A binder for this site on a bacterial aminoglycoside N(6')-acetyltransferase had to cover a chemically mixed surface, where aromatic and aliphatic side chains lay among hydroxyls, amides and charges. Burying the oily groups meant also finding partners for the polar ones that lost their water. All structures and effects on binding described here came from prediction, not from experiment.

Target sequence: MNQTSYRFNFKPADKSQCELVHEWLKQDYISKWIHGQGLKNTLSGLEKFTQYHAPDKEHDRELTITQHWIGYDGDKPFVYLLTSNIFKNSGDEYTKYSETSGPFITLDIFICDQQYLGKGLATTIIKQFLLSHFSDISEVFIDPEQSNERAIHVYQKARFRLVGEFIAEWHSVPHYIMKLKMKDL

Starting minibinder, 63 residues: MSEEIREELEKILYLVGNFTRKEIKEFFREHPKEAAEILKENSADGSPNGRTVARLFLEVVGE

The predicted pose of the binder on its target:
């Protein structure tokens, strides 16, 4: 019996990949959801400040740590991910939806190679990524724009559940806040 | 604002987890108008880093 399965590999993004990521994010099906200042900030972070590292004991562990990731199928890069570690004591608005005392992460995911679209792979990508790099985290949040019906459907299939909404003060587009319990993977 | 101050504010915004709360707040106390400008320009409350930096700035303003 043959079992078709994907085995993806995820690595921290490197600043040499900034041009690749920029070209990826220009694609029409992505650029409607990440553009303007958000896009500029993302690319600037990758280009100028790519050497993120976990804070040592001298740093305040209550502050956000954001990391950039590239996912691969064999040697082929195809997905771009952002994670932010948020600590319960940070005062971040999402902490009110957390049911644990430990840190949680937020996730953004962009399937950047069109041949990987329409195959139901988002749930596989999310599961493999989280289990590979965040197995010690209990909760994951994702916050799609409310109008992004396709993404919301995909996240629900990946076991994310709606827990709240927000409208950013300086960025007045409504979002859902959706939560995944890692035990449900 | 000076280019040096802008660069440090952008570094704070993009790499907030590499700083201490004390370091960030001290810089904001020294450069409050520039910090306010950067937070507005970057729509800072739209991202986890931006929300963290904005919260720290509001703490300084409330002193």
């Amino acid at each position: 019996m043959n079992q078709t399965s994907y085995r993806f590999n995820f690595k921290p993004a490197d600043k040499s990949q900034c041009e690749l990521v920029h070209e990826w994010l220009k694609q029409d099906y992505i650029s409607k959801w990440i553009h303007g200042q958000g896009l500029k900030n993302t690319l600037s972070g990758l280009e100028k400040f790519t050497q993120y590292h976990a804070p040592d004991k001298e740093h305040d562990r209550e502050l956000t740590i954001t990391q950039h990731w590239i996912g691969y199928d064999g040697d082929k890069p195809f997905v771009y991910l952002l994670t932010s570690n948020i600590f319960k004591n940070s005062g971040d608005e999402y902490t009110k939806y957390s049911e644990t005392s430990g840190p949680f992460i937020t996730l953004d995911i962009f399937i950047c190679d069109q041949q990987y679209l329409g195959k139901g792979l988002a749930t596989t990508i999310i599961k493999q990524f989280l289990l590979s790099h965040f197995s010690d985290i209990s909760e994951v949040f994702i916050d799609p724009e409310q109008s992004n019906e396709r993404a919301i459907h995909v996240y629900q299939k990946a076991r994310f559940r709606l827990v709240g909404e927000f409208i950013a003060e300086w960025h007045s587009v409504p979002h859902y806040i959706m939560k995944l319990k890692m035990k449900d993977l | 604002m000076s280019e040096e101050i802008r660069e440090e504010l952008e570094k704070i915004l993009y790499l907030v987890g590499n700083f201490t709360r004390k370091e960030i707040k001290e810089f904001f106390r020294e450069h409050p108008k520039e910090a306010a400008e950067i937070l507005k320009e970057n729509s800072a409350d739209g991202s986890p880093n931006g929300r963290t930096v904005a919260r720290l700035f509001l703490e300084v303003v409330g002193e």

In the starting model, the binder's first helix and the following loop lay against the target from N41 to Y52, and binder G17 made a backbone-to-backbone hydrogen bond with target T64. The binder's fourth helix reached target T64, T66, S84 and the stretch from S90 to Y94. Each round altered the incumbent, the best design so far.

Round 1 combined A44F, at a loop alanine resting on target W170, with R51I, at a fourth-helix arginine that formed a salt bridge with target D92 and lay against Y94. Predicted binding was far weaker, and no reliable pose emerged. The lost charge, the added bulk or both may have been responsible.

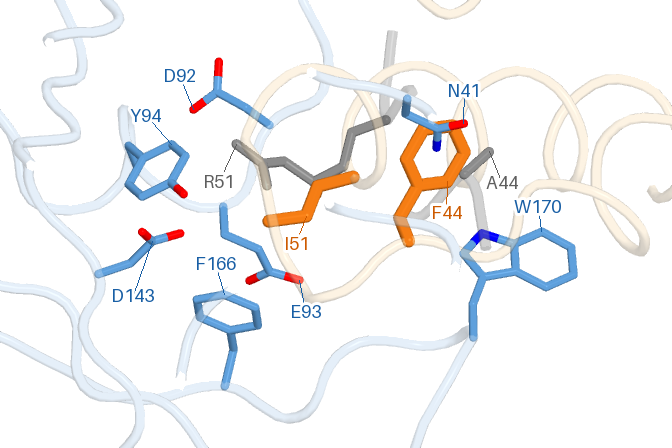
A44F and R51I near target D92, Y94 and W170, with old side chains gray, new ones orange and target residues blue. Only one of the repeated predictions is pictured each time, with dashes for its possible hydrogen bonds; the text goes by what most predictions agree on, which may be fewer bonds.

In round 2, P48Q replaced a fourth-helix proline that sat against target S84. The variant greatly underperformed in silico and could not be placed with confidence. A flexible, polar side chain was probably a poor substitute for the compact ring.

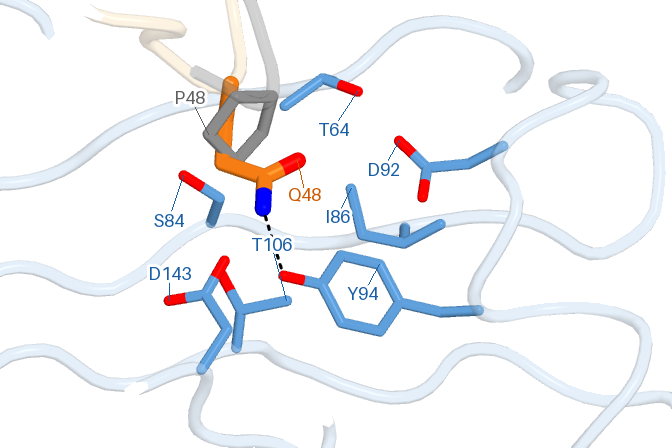
P48Q with target T64, S84 and I86.

Round 3 tested L56K, at a fourth-helix leucine that only grazed target L63. Predicted affinity was much lower, with the pose uncertain. Lysine may have brought a charge into a nonpolar spot.

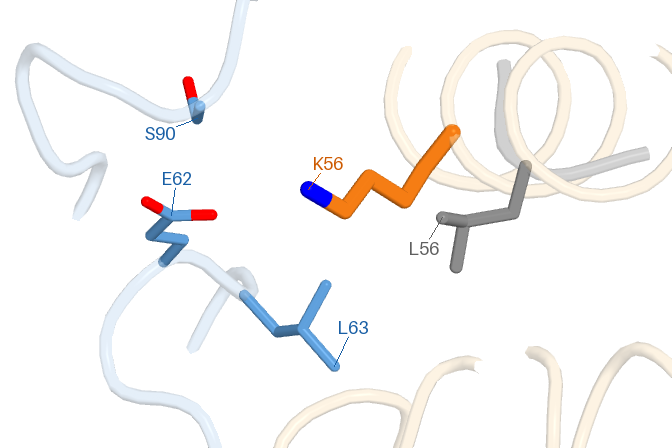
L56K, laid onto the earlier pose, with target E62, L63 and S90.

Round 4 paired K11P, at a first-helix lysine without a steady target contact, with R21L, at a second-helix arginine salt-bridged to target E62. The pair was predicted to weaken binding sharply and gave no trustworthy pose. Proline can break a helix and leucine cannot form an ion pair, so either could have done the damage.

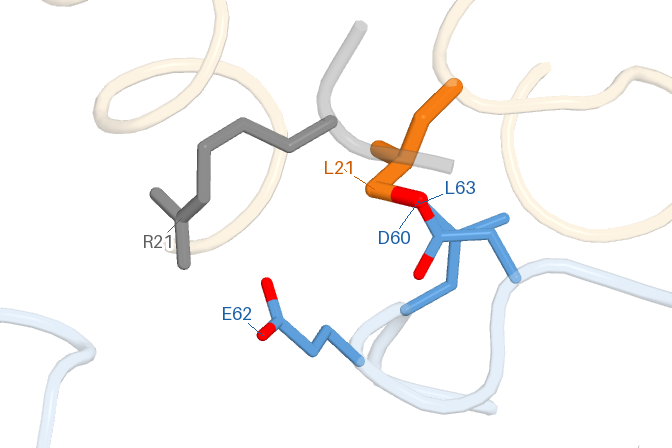
R21L with target D60, E62 and L63.

Round 5 made L15V, at a loop leucine packed against target F49 and Y52, together with L56Y, beside target L63. This was expected to be a much weaker binder, and its placement was unresolved. Valine may have fallen short of the aromatic rings, or tyrosine may have been too large.

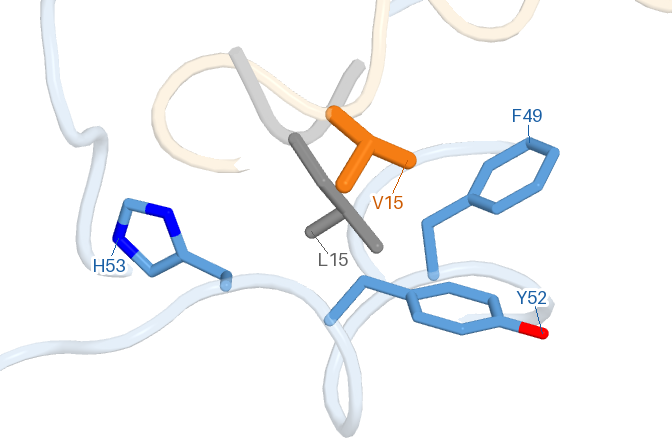
L15V with target F49, Y52 and H53.

Round 6 tried L56V alone, at the same light contact with target L63. Predicted affinity was essentially unchanged, and the incumbent stayed. Valine still brushed L63, while binder T52 gained packing on that residue and binder D45 a hydrogen bond to target W170. A modest aliphatic side chain apparently sufficed.

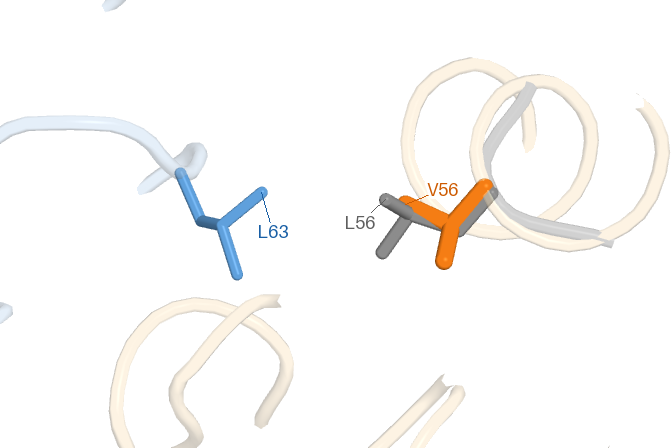
L56V beside target L63.

In round 7, P48I exchanged the proline on target S84 for isoleucine. Predicted binding was weaker, with no dependable pose. Since a nonpolar replacement also fell short, proline's shape or backbone constraint probably mattered.

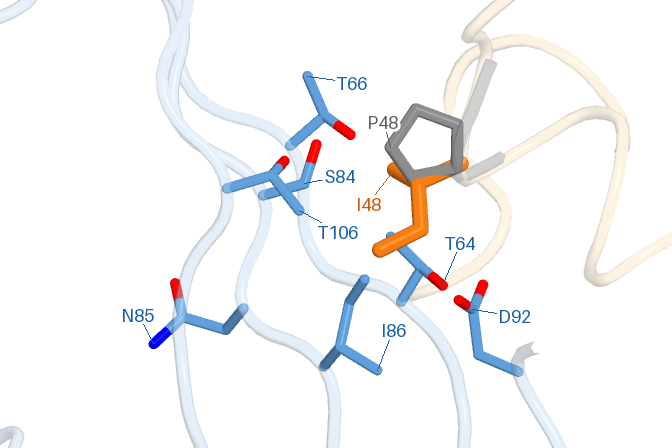
P48I, laid onto the earlier pose, with target T66, S84 and I86.

Round 8 introduced I38F in the third helix, where isoleucine had no lasting contact with the target. The variant outperformed in silico and became the incumbent. Phenylalanine made no steady contact either, so the interface did not explain the gain; better packing within the binder was one possibility.

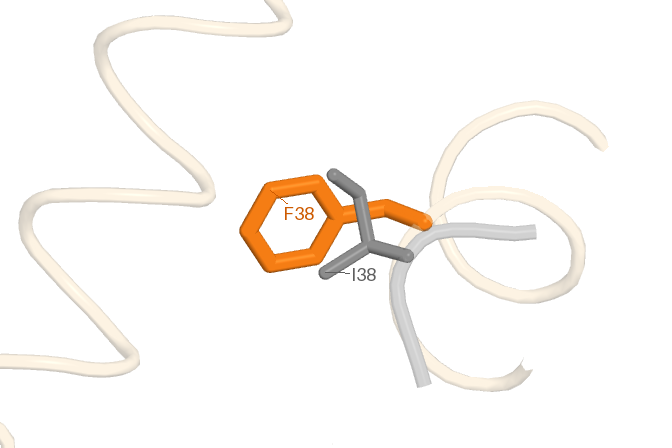
I38F, with no target residue close enough to be drawn.

Round 9 tested R51K. In the incumbent, this arginine paired with target D92 and E93 and lay against Y94. Predicted affinity was far lower, and the pose became unreliable. Lysine kept the charge, which suggested that arginine's reach and flat, multiply hydrogen-bonding guanidinium group were needed too.

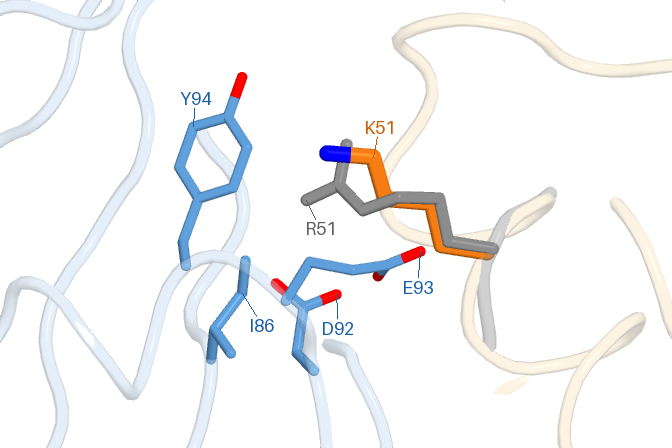
R51K, laid onto the earlier pose, with target D92, E93 and Y94.

In round 10, I24H replaced a second-helix isoleucine at the edge of target L63. The substitution was predicted to weaken binding greatly and left no convincing pose. So slight a contact hardly explained this, though a polar ring may have upset the binder's own packing.

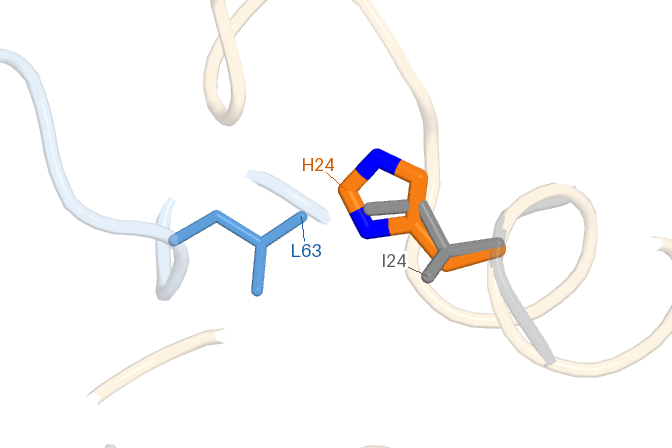
I24H, laid onto the earlier pose, beside target L63.

Round 11 joined A44G, where alanine packed on target W170 and shared a backbone hydrogen bond with it, to G50A, a fourth-helix position with no steady target contact. Predicted affinity was higher, and both were carried forward. G44 only skimmed target Q37, G38, W170 and H171, and A50 stayed clear of the target. Binder N42 gained packing on target Q37 and traded its backbone hydrogen bond with N41 for a side-chain one, while binder D45 settled against target G38. Glycine may have relaxed the loop, or alanine steadied the helix.

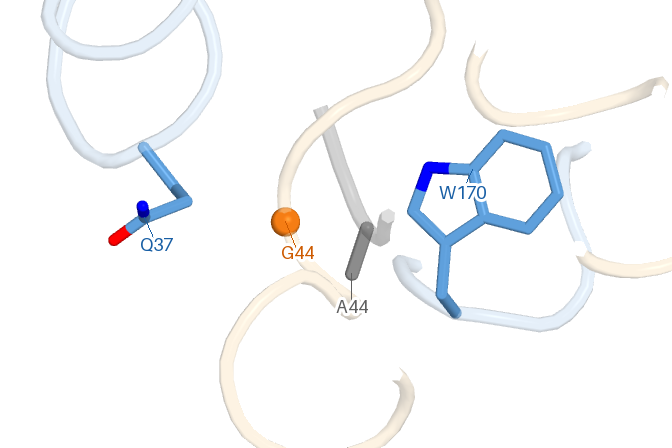
A44G, with the old binder laid onto the new pose, near target Q37 and W170.

Round 12 made K11F and L15W, at two residues that now both leaned on target F49. The design underperformed badly in silico and found no secure placement. Two large rings one turn apart may have overcrowded the patch.

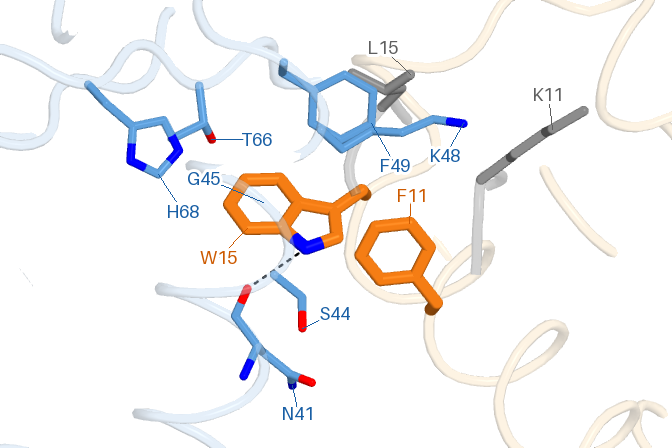
K11F and L15W with target G45, K48 and F49.

Round 13 combined F19E, at a loop phenylalanine just reaching target L63, with P48Y, at the proline on target S84. Predicted binding was much weaker. Y48 packed on target T64, I86, D92 and Y94 and hydrogen-bonded to S90 and D92, while E19 grazed target E62 and L63. However, the binder shifted, and G17 lost its backbone bond to target T64. The new contacts seemingly could not offset that displacement, although neither substitution could be blamed alone.

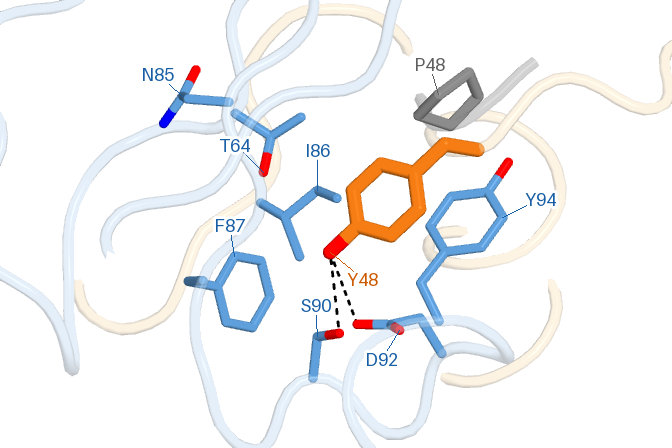
P48Y with target T64, I86, S90, D92 and Y94.

Round 14 paired K11L, at the lysine on target F49, with N18Y, at a loop asparagine that scarcely met target Y52 and H53. The result was expected to be a far stronger binder and became the incumbent. L11 packed on target K48 and Y52, Y18 spread across target Y52, H53, A54 and P55, and binder L15 gained contact with target K48. Burying more of this ring-rich surface was the likely benefit, with each substitution's share unknown.

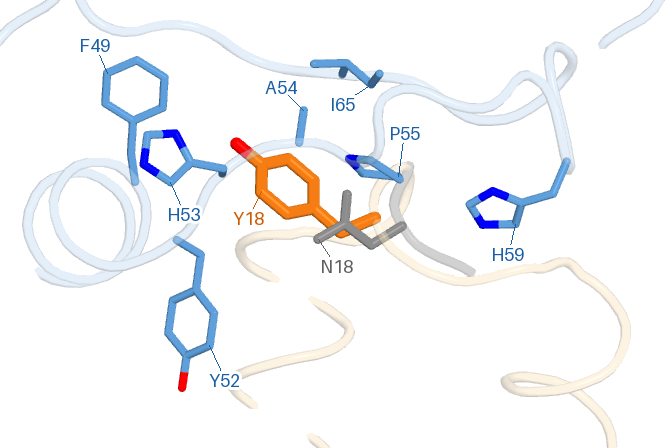
N18Y with target Y52, H53, A54 and P55.

Round 15 made T20N, at a loop threonine against target H59, and R51D, at the arginine engaging target D92 and Y94. Predicted affinity was far lower, with no credible pose. Aspartate would be expected to repel D92, consistent with the other replacements of R51, but the effect of T20N could not be separated.

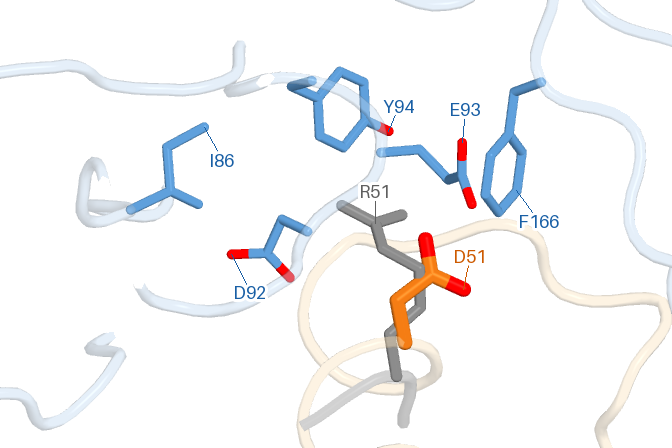
R51D with target D92, E93 and Y94.

In round 16, V16H replaced the loop valine lying on target T64. It was predicted to weaken binding severely, and the pose was left in doubt. The larger, more polar ring may have disturbed the backbone pairing of neighboring binder G17.

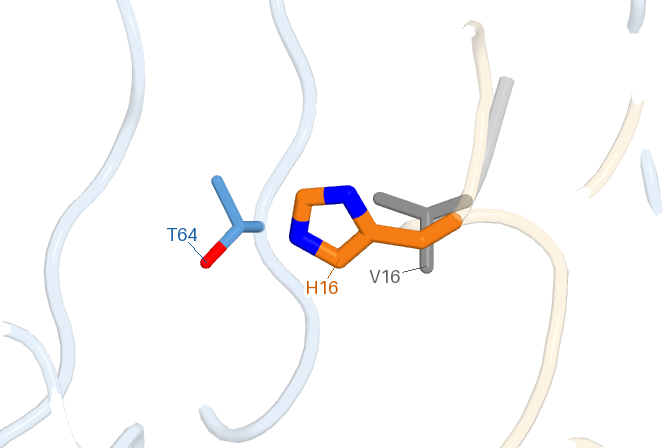
V16H beside target T64.

Round 17 combined Y14F, at a first-helix tyrosine covering target N41, S44, G45 and K48, with D45E, at a loop aspartate hydrogen-bonded to target N41. The variant strongly underperformed in silico. F14 kept the same neighbors, and binder E10 regained a salt bridge with target K48. However, E45 touched N41 without the hydrogen bond, and binder N42 lost its bonds to target Q37 and N41. The longer acid may have disrupted this network, though the missing hydroxyl could also have mattered.

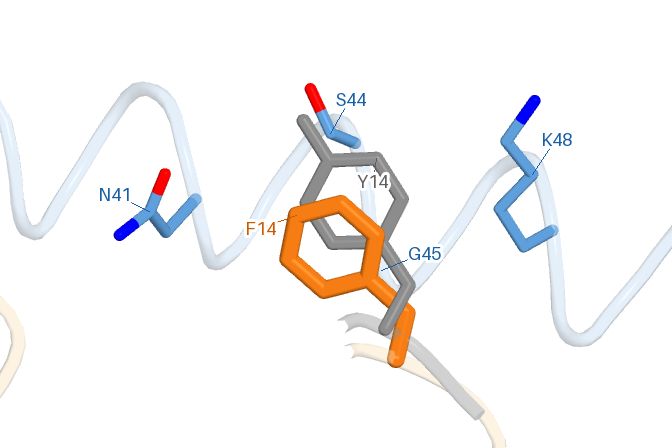
Y14F with target N41, S44, G45 and K48.

Round 18 tested F19R, where phenylalanine lightly touched target H59 and L63. Predicted binding was far weaker. R19 still brushed L63, but binder L11 lost its packing on target Y52 and binder Y18 on target A54, while binder R51 exchanged packing on target Y94 for a hydrogen bond. With both charges having fared poorly at position 19, phenylalanine may have been bracing the loop.

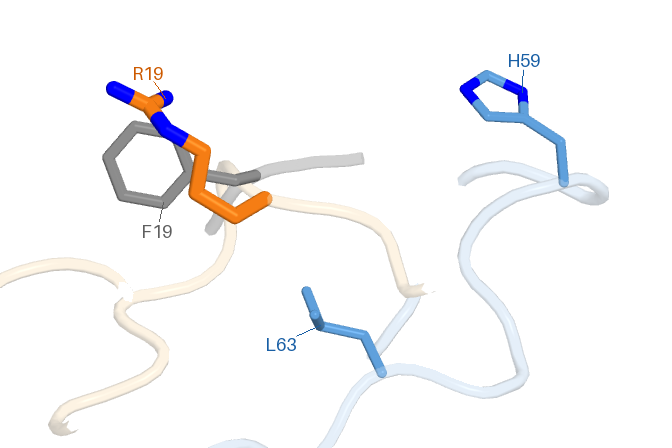
F19R with target H59 and L63.

The best design came from round 14 and carried K11L, N18Y, I38F, A44G and G50A. Its interface was modelled with confidence, and its predicted affinity was far higher than that of the start.

Final sequence: MSEEIREELELILYLVGYFTRKEIKEFFREHPKEAAEFLKENSGDGSPNARTVARLFLEVVGE

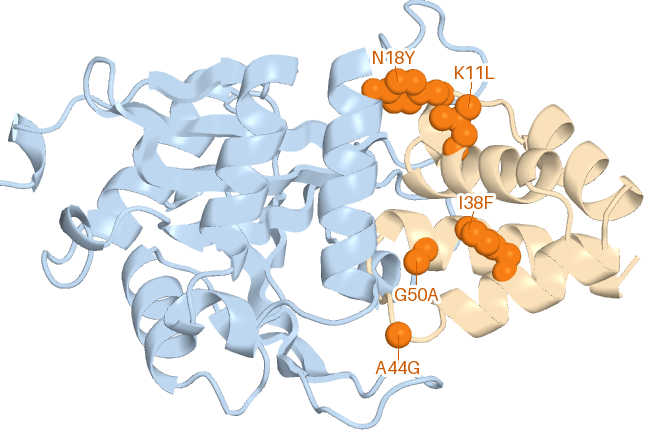
The final complex, with the target pale blue, the binder pale orange and side chains that differ from the start as orange spheres.

The predictions favored nonpolar cover for the target from K48 to P55, supplied by binder L11, L15 and Y18, with Y14 alongside. They favored a small branched residue at binder position 16, beside the G17 backbone bond to target T64, and proline at 48 against target S84 and I86. Arginine was preferred at binder position 51 for target D92 and Y94. The best design also retained binder R21 for target E62, and the short polar N42 and D45 for target Q37 and N41. Away from close contact, it combined F38, G44 and A50. The changes to avoid were charge or polarity at binder positions 19, 24 and 56 near target L63, paired bulky rings at 11 and 15, and replacement of P48 or R51, even by a residue of similar chemistry.